The target, a DUF4442 domain-containing protein, had the sequence: MKLSNNSLKWLMRFYPPLFFQRIWVKHISKDFKSIEVKINKSLLNKNYNGTIFGGTIFSAADPFYSIMFWQLFRHKSFKVIGWLKSAEIQYKKPGSTDLTLIFSLTEEDVREAEDALTTIGKFEKAYPVEARNKKGELCAMIYTNVWMRRIQPDEHSKAGF

The starting design, a minibinder of 69 residues, had the sequence: GFEEDDLDGGAAIAFDDDGNIVEFTLFDGETHRFDLDKLDSLESFAKLYELFFYFFFKMFHHLDNHGDN

Here is the predicted structure of the unmutated complex.
């Protein structure tokens, strides 16, 4: 599916797991290499200590690198399937304020993924994202291990749709 | 500033820049405004949930009608 950056922003804003955890997409760059996400601290995402639930922080980190690659490769002669294969999250400080997460891919990151998908047919790499509070302090360090592969010609029948 | 996503027939949803305030405008012009930082009752949450999914399913139906044929 080919989406503009604005259309993707609104699709993700209306995605119920993000909306109801108060995870708000602030900005998606036109080239899909940068996404800014805000977690608005609220009753809907507080833990028993009155700080942002760790699962909400993980939810904010989970989808965005995979979605960036999905859109970056939307015009290629091959089709890609992928997901978050694994992740590590290190909770450094309680999320006592709203948190900001920034996802960023370089030209080199994109080229590396494309080369592997073209030559080997698969790609796997961990990408970092930080959740920072209003003071700029690091509250969580997340490494999301993205996995992708090129779709085989006969795989479309497996969906059962 | 508010950002809007306008759906069929004049029904609309609008947010502030941070997504903290949402306003739903229904086909009859009735408007429901929520400050998501100040939801203070189950009734407010239930109404928000109802209105959100009303607009969500309208958006999903709209996208489905523009899918491949």
């Amino acid at each position: 599916m080919k989406l503009s950056n604005n259309s993707l922003k609104w699709l993700m804003r209306f995605y119920p797991p993000l909306f109801f955890q108060r995870i708000w997409v602030k900005h998606i760059s036109k080239d899909f290499k940068s996404i800014e996400v805000k977690i608005n601290k609220s009753l809907l995402n507080k833990n028993y200590n009155g700080t942002i639930f760790g699962g909400t922080i993980f939810s904010a980190a989970d989808p965005f690198y995979s979605i960036m690659f999905w859109q970056l490769f939307r015009h290629k002669s091959f089709k890609v399937i992928g997901w978050l294969k694994s992740a590590e999250i290190q909770y450094k400080k309680p999320g006592s304020t709203d948190l900001t997460l920034i996802f960023s891919l370089t030209e080199e990151d994109v080229r590396e993924a494309e080369d592997a998908l073209t030559t080997i047919g698969k790609f796997e790499k961990a990408y970092p994202v930080e959740a920072r509070n209003k003071k700029g302090e690091l509250c969580a360090m997340i490494y999301t291990n993205v996995w992708m592969r090129r779709i085989q010609p006969d795989e479309h029948s497996k969906a059962g749709f | 500033g508010f950002e809007e996503d306008d759906l069929d027939g004049g029904a609309a949803i609008a947010f502030d820049d941070d997504g903290n305030i949402v306003e739903f405008t229904l086909f009859d012009g009735e408007t429901h405004r929520f400050d998501l930082d100040k939801l203070d009752s189950l009734e407010s949450f239930a109404k928000l949930y109802e209105l959100f999914f009303y607009f969500f399913f309208k958006m999903f139906h709209h996208l489905d009608n523009h899918g491949d044929n």

The site centred on a largely aromatic, helical stretch of the target comprising W10, L11, F14, P16, F19 and F20, with W24 on a nearby strand. It was bordered by basic and polar target residues, among them K9, R13, R22, K38 and N40. The starting binder covered the hydrophobic surface with its first two strands and one face of its helix, while its loops reached the polar border. All structures and binding outcomes described here were computed, and none was measured. Each mutant was made from the best design up to that point, termed the reference, and compared with it; mutations always refer to the binder.

The loop mutation L36->E was predicted to weaken binding greatly. In the reference, the leucine lay against target F19 and R22, whereas the mutant could not be placed on the target with confidence. Although glutamate can pair with arginine, the loss of a hydrophobic side chain beside F19 probably cost more than such a pairing could return. The starting design remained the reference.

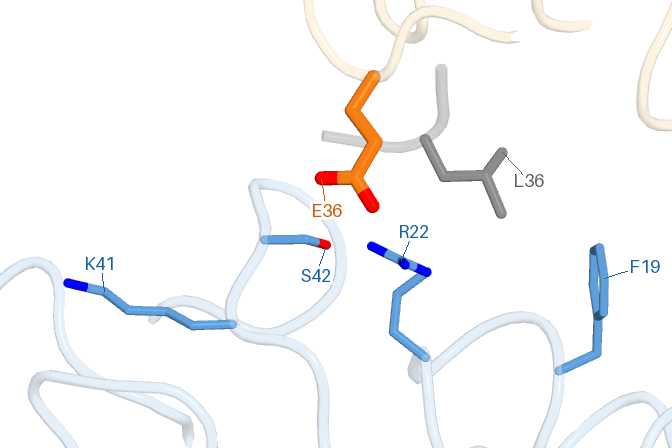
L36->E near target F19, R22, K41 and S42, with the mutant laid onto the reference pose, the old side chain in gray, the new one in orange and target residues in blue. In every panel, a dashed line is a polar contact in that particular model; the description keeps to bonds found in a majority of the models.

A mutant combining N20->G and D37->I ranked worse and was set aside. Both of these binder loop residues had engaged target R22, N20 through a hydrogen bond and D37 through a salt bridge, and N20 had also bonded to target N40. No reliable pose emerged for the mutant. Neither replacement offers a polar side chain, which may explain the decline, but their effects could not be separated.

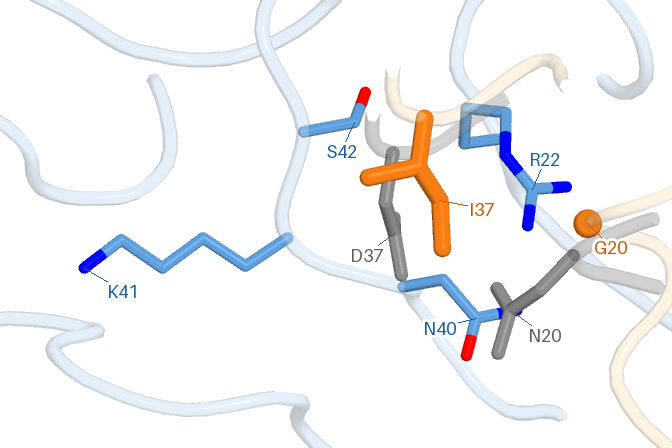
N20->G and D37->I with target R22, N40, K41 and S42.

With D5->F, in the first strand, predicted binding was much stronger. The aspartate had made no persistent contact with the target, but the phenylalanine rested against target W10, and binder F24 now met target F14. The new ring appeared to extend the binder's hydrophobic face over the tryptophan. This mutant became the reference.

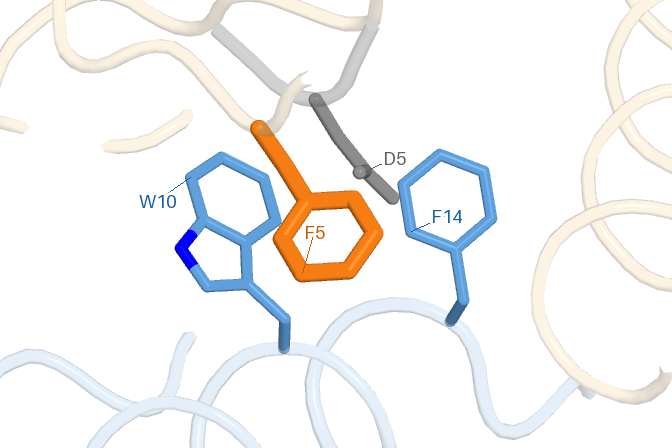
D5->F with target W10 and F14.

At the C-terminus, N69->Y left predicted binding essentially unchanged. The asparagine had only grazed target K2, and the tyrosine found no lasting partner. The contact between binder L63 and target L11 also disappeared, without evident cost. The mutation was not retained.

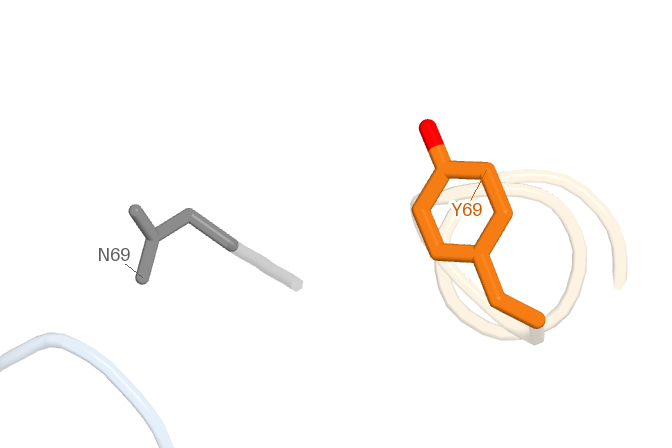
N69->Y, with the old binder laid onto the new pose and no target residue close enough to be drawn.

The modelled interaction became much weaker with F5->N. Asparagine still lay against target W10, but binder F24 lost its contact with target F14. Merely reaching the tryptophan thus seemed insufficient. Since aspartate and asparagine both fared far worse than phenylalanine, the position probably needed a broad nonpolar surface, and F5 was kept.

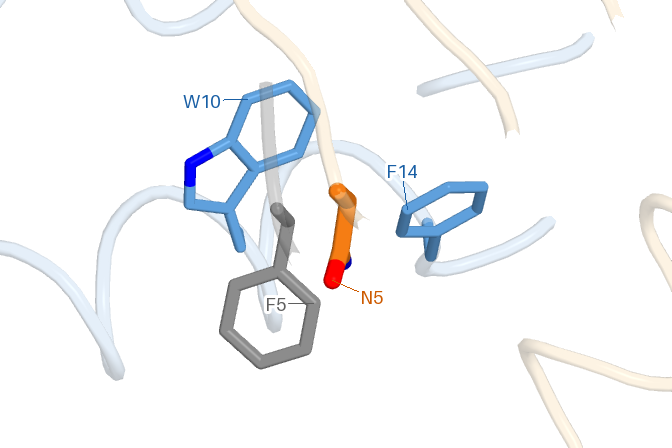
F5->N with target W10 and F14.

Together, F24->S in the third strand and F56->V in the helix were predicted to impair binding severely. Both phenylalanines had contacted target F14, and binder F56 had also covered target P16. The mutant had no dependable binding pose and was discarded. Removing two rings from around the same target residue plausibly broke up the hydrophobic centre of the interface, although neither mutation could be blamed individually.

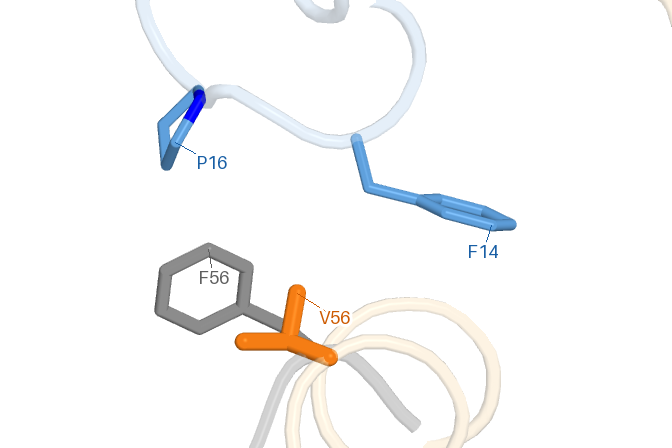
F56->V with target F14 and P16.

N20->R was predicted to strengthen binding. The arginine gave up the hydrogen bond to target R22, but kept the one to target N40, lay along that residue and formed a salt bridge with target D98. It also came near the like charges of target R22, K38 and K134. Elsewhere, binder I13 gained a contact with target W10 and binder F15 with target R13, while the loop traded its links to target R22, W24 and K26 for a backbone hydrogen bond from binder D18 to target K38. The gain may have reflected either the new salt bridge or this rearrangement. The mutant was adopted as the reference.

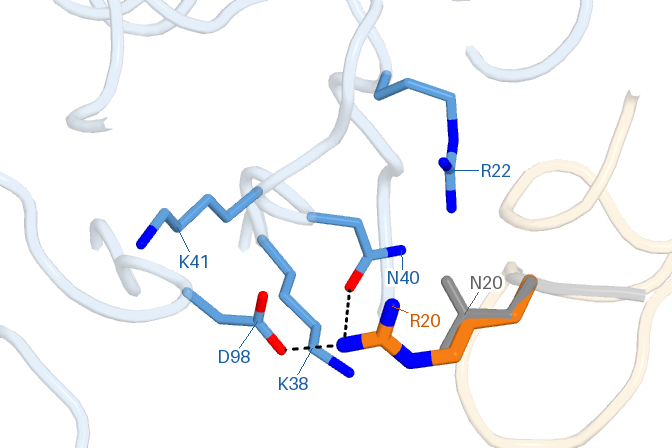
N20->R with target R22, K38, N40, K41 and D98.

In the second strand, I13->W ranked worse. Tryptophan touched the same target residues as isoleucine, W10 and F14. However, binder F15 lost target R13, and the binder's loop exchanged backbone hydrogen bonds to target K38 and N40 for interactions with target W24 and K26. The larger ring may have displaced the strand and adjoining loop, and the isoleucine stayed.

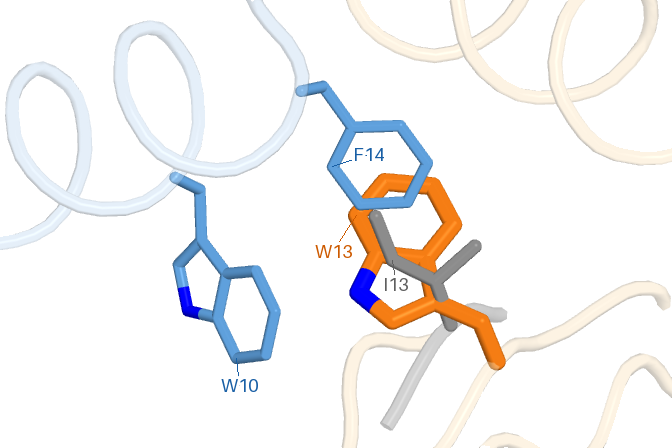
I13->W with target W10 and F14.

The helix mutations F52->V and F60->I were jointly predicted to improve binding. Valine preserved the contacts with target P16, F19 and F20 but no longer reached target F14, while position 60, previously without a stable partner, just brushed target L11. New contacts formed between binder V22 and target F14, binder L48 and target F20, and binder F56 and target L11. Reduced bulk may have let the surrounding residues settle more closely, though the credit could not be assigned to either mutation. Both were carried into the new reference.

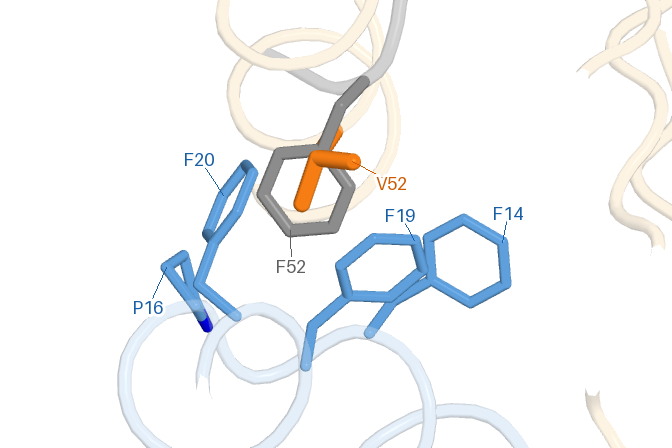
F52->V with target F14, P16, F19 and F20.

Combining R20->N with D37->N made little difference to predicted binding. The salt bridges from binder R20 to target D98 and from binder D37 to target R22 were lost, and each asparagine instead formed a hydrogen bond with target R22. These bonds, along with relief of the repulsion around the binder's arginine, may have offset the losses. Neither salt bridge therefore appeared indispensable, but the reference was unchanged.

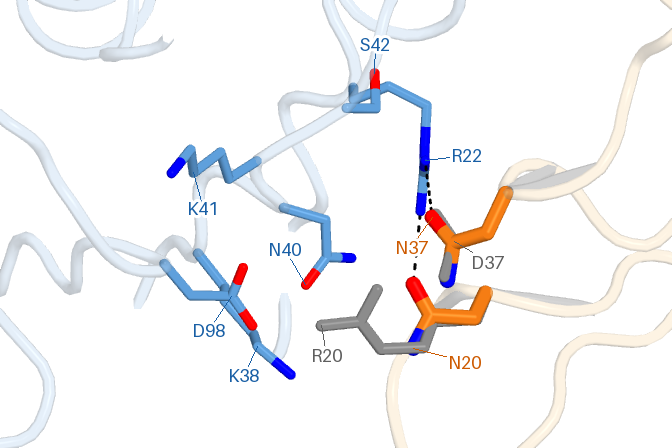
R20->N and D37->N with target R22, K38, N40, K41, S42 and D98.

The L36->D mutant ranked far worse and was not kept. Leucine had rested on target F19 and R22 and made a backbone hydrogen bond to the latter. Aspartate formed a salt bridge with target R22 and backbone hydrogen bonds with target S42 and L43, leaving binder I21 to meet target F19. Meanwhile, the binder's strands lost contacts with target K9, W10 and R13. The added polar interactions apparently could not replace the leucine's hydrophobic packing.

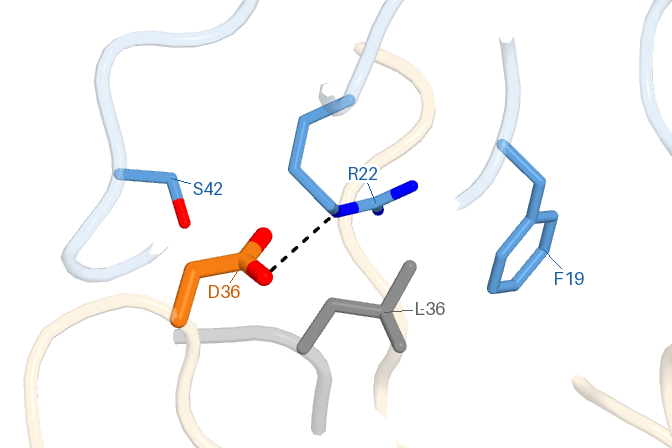
L36->D with target F19, R22 and S42.

Predicted binding was much weaker when E4->S was paired with L36->A, and the reference stood. Position 4, in the first strand, made only glancing contact with target W10 before and after. Alanine lost the leucine's hold on target F19 and R22 and merely skimmed target S42, L43 and L44. The shortened side chain at position 36 was the likelier cause, given the other substitutions there, although this mutant did not isolate it.

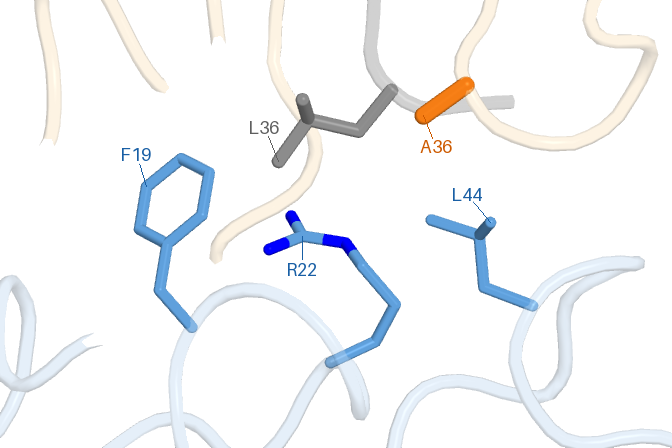
L36->A with target F19, R22 and L44.

V52->I was predicted to weaken binding. Isoleucine retained the contacts with target P16, F19 and F20 and added one with target F14, which the original phenylalanine had also reached. No lost contact explained the result. One possibility was that even a single extra carbon crowded this part of the helix face. Valine was retained.

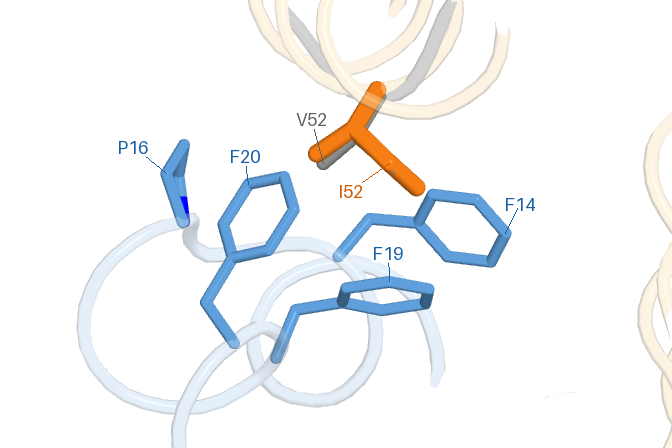
V52->I with target F14, P16, F19 and F20.

The modelled interaction grew weaker with the loop mutation G19->Q. Glycine had made a backbone hydrogen bond to target N40, whereas glutamine bonded to target R22, K38 and N40 and leaned against target W24. These local gains came with the loss of contacts from binder I13, F15 and D18 to target W10, R13 and K38, respectively. Glycine, which was kept, may have allowed a loop conformation that better suited the neighbouring strand.

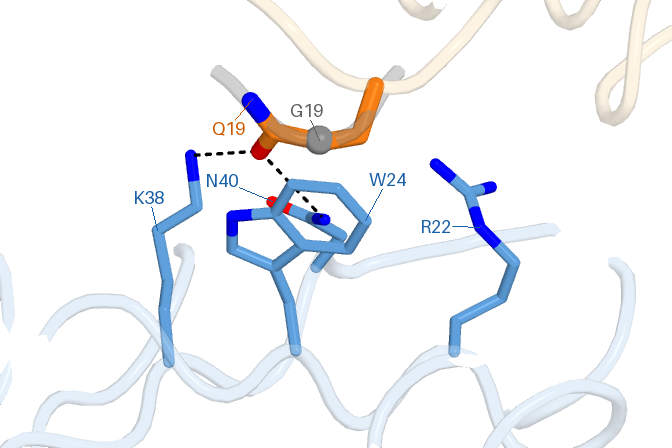
G19->Q with target R22, W24, K38 and N40.

F27->E ranked about level with the reference and was not carried forward. Neither side chain at this loop position engaged the target consistently, which probably explained why so large a chemical change was tolerated.

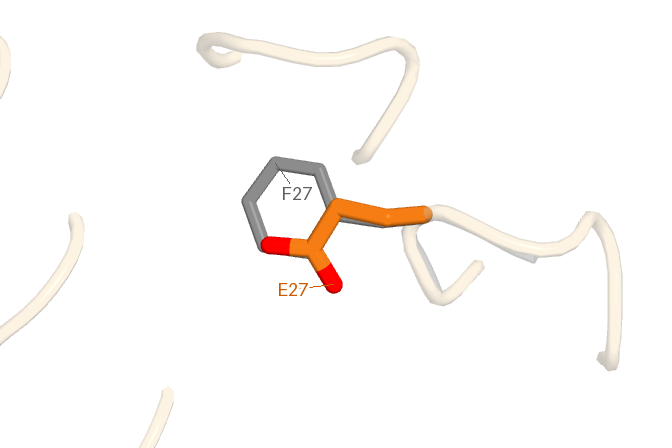
F27->E, with no target residue close enough to be drawn.

Introducing L36->K together with I60->V was predicted to impair binding greatly. Lysine lost the contacts with target F19 and R22 and established no stable alternative, while valine, like isoleucine, only brushed target L11. The contacts thus pointed to position 36, without proving it solely responsible. Repulsion from target R22 may have contributed, but acidic residues had also fared poorly, so lost hydrophobic packing was the more general explanation. Neither mutation was kept.

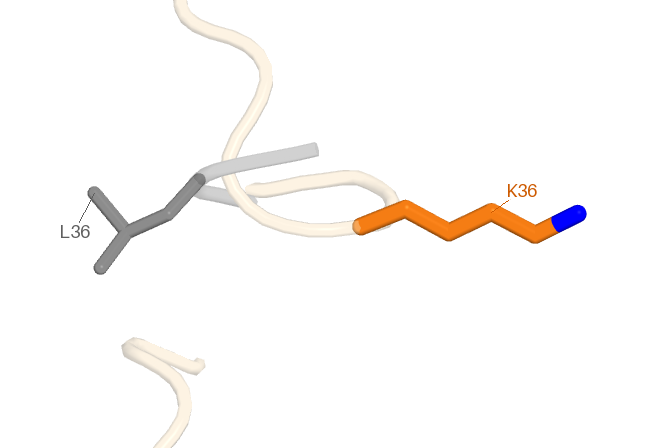
L36->K, with the old binder laid onto the new pose and no target residue close enough to be drawn.

In the helix, F56->Y had no appreciable effect on predicted binding. Tyrosine covered target L11, F14, Y15 and P16 just as phenylalanine had, suggesting that the shared ring supplied the interaction and the hydroxyl added little. The reference kept phenylalanine.

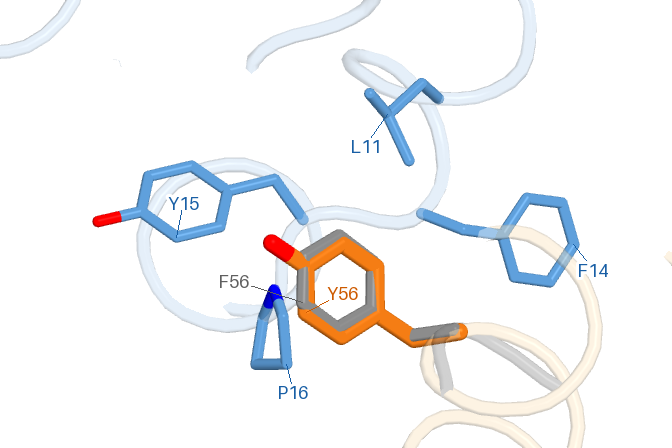
F56->Y with target L11, F14, Y15 and P16.

Predicted binding stayed about the same with D64->E. Both acidic side chains made only marginal contact with target M1, so lengthening this peripheral helix residue appeared to offer nothing new. The mutation was not adopted.

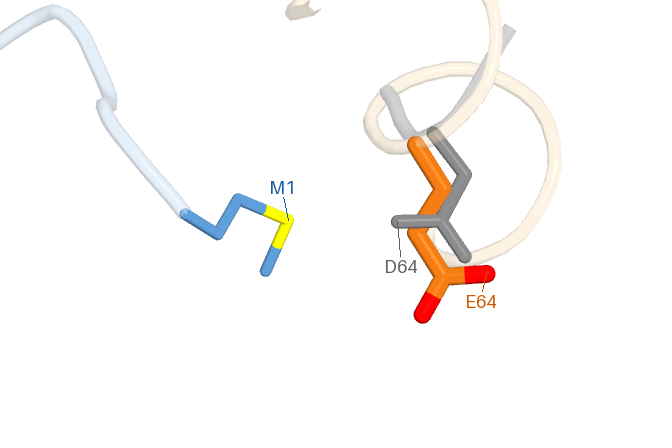
D64->E with target M1.

The best design overall carried D5->F, N20->R, F52->V and F60->I. It ranked far better than the starting design, and its interface was predicted with confidence.

Its sequence was: GFEEFDLDGGAAIAFDDDGRIVEFTLFDGETHRFDLDKLDSLESFAKLYELVFYFFFKMIHHLDNHGDN

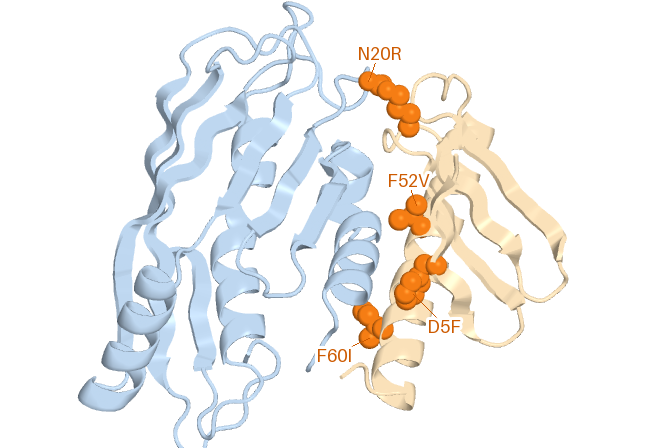
The final complex, with the target in pale blue, the binder in pale orange and the side chains that differ from the starting design as orange spheres.

Taken together, the predictions favoured a binder that covered the target's aromatic surface with closely fitted hydrophobic side chains. The clearest preferences were for phenylalanine at binder position 5, against target W10, and leucine at binder position 36, against target F19 and R22. Aromatic residues at binder positions 24 and 56, around target F14, were supported as a pair, with tyrosine acceptable at 56. Binder F15 also spanned much of this surface, although it was never varied. Smaller side chains were preferred elsewhere on the binder: isoleucine over tryptophan at 13, valine over isoleucine at 52, and glycine over glutamine at 19.

At the polar border, the predictions favoured arginine at binder position 20, near target D98, with aspartate at binder position 37, near target R22, although two asparagines served about equally well. The substitutions at binder positions 27, 64 and 69 mattered little. The changes to avoid for predicted binding were a charged or very short residue at 36, a small polar residue at 5, the joint loss of the rings at 24 and 56 or of the polar groups at 20 and 37, and added bulk at 13, 19 or 52, even where it created new contacts.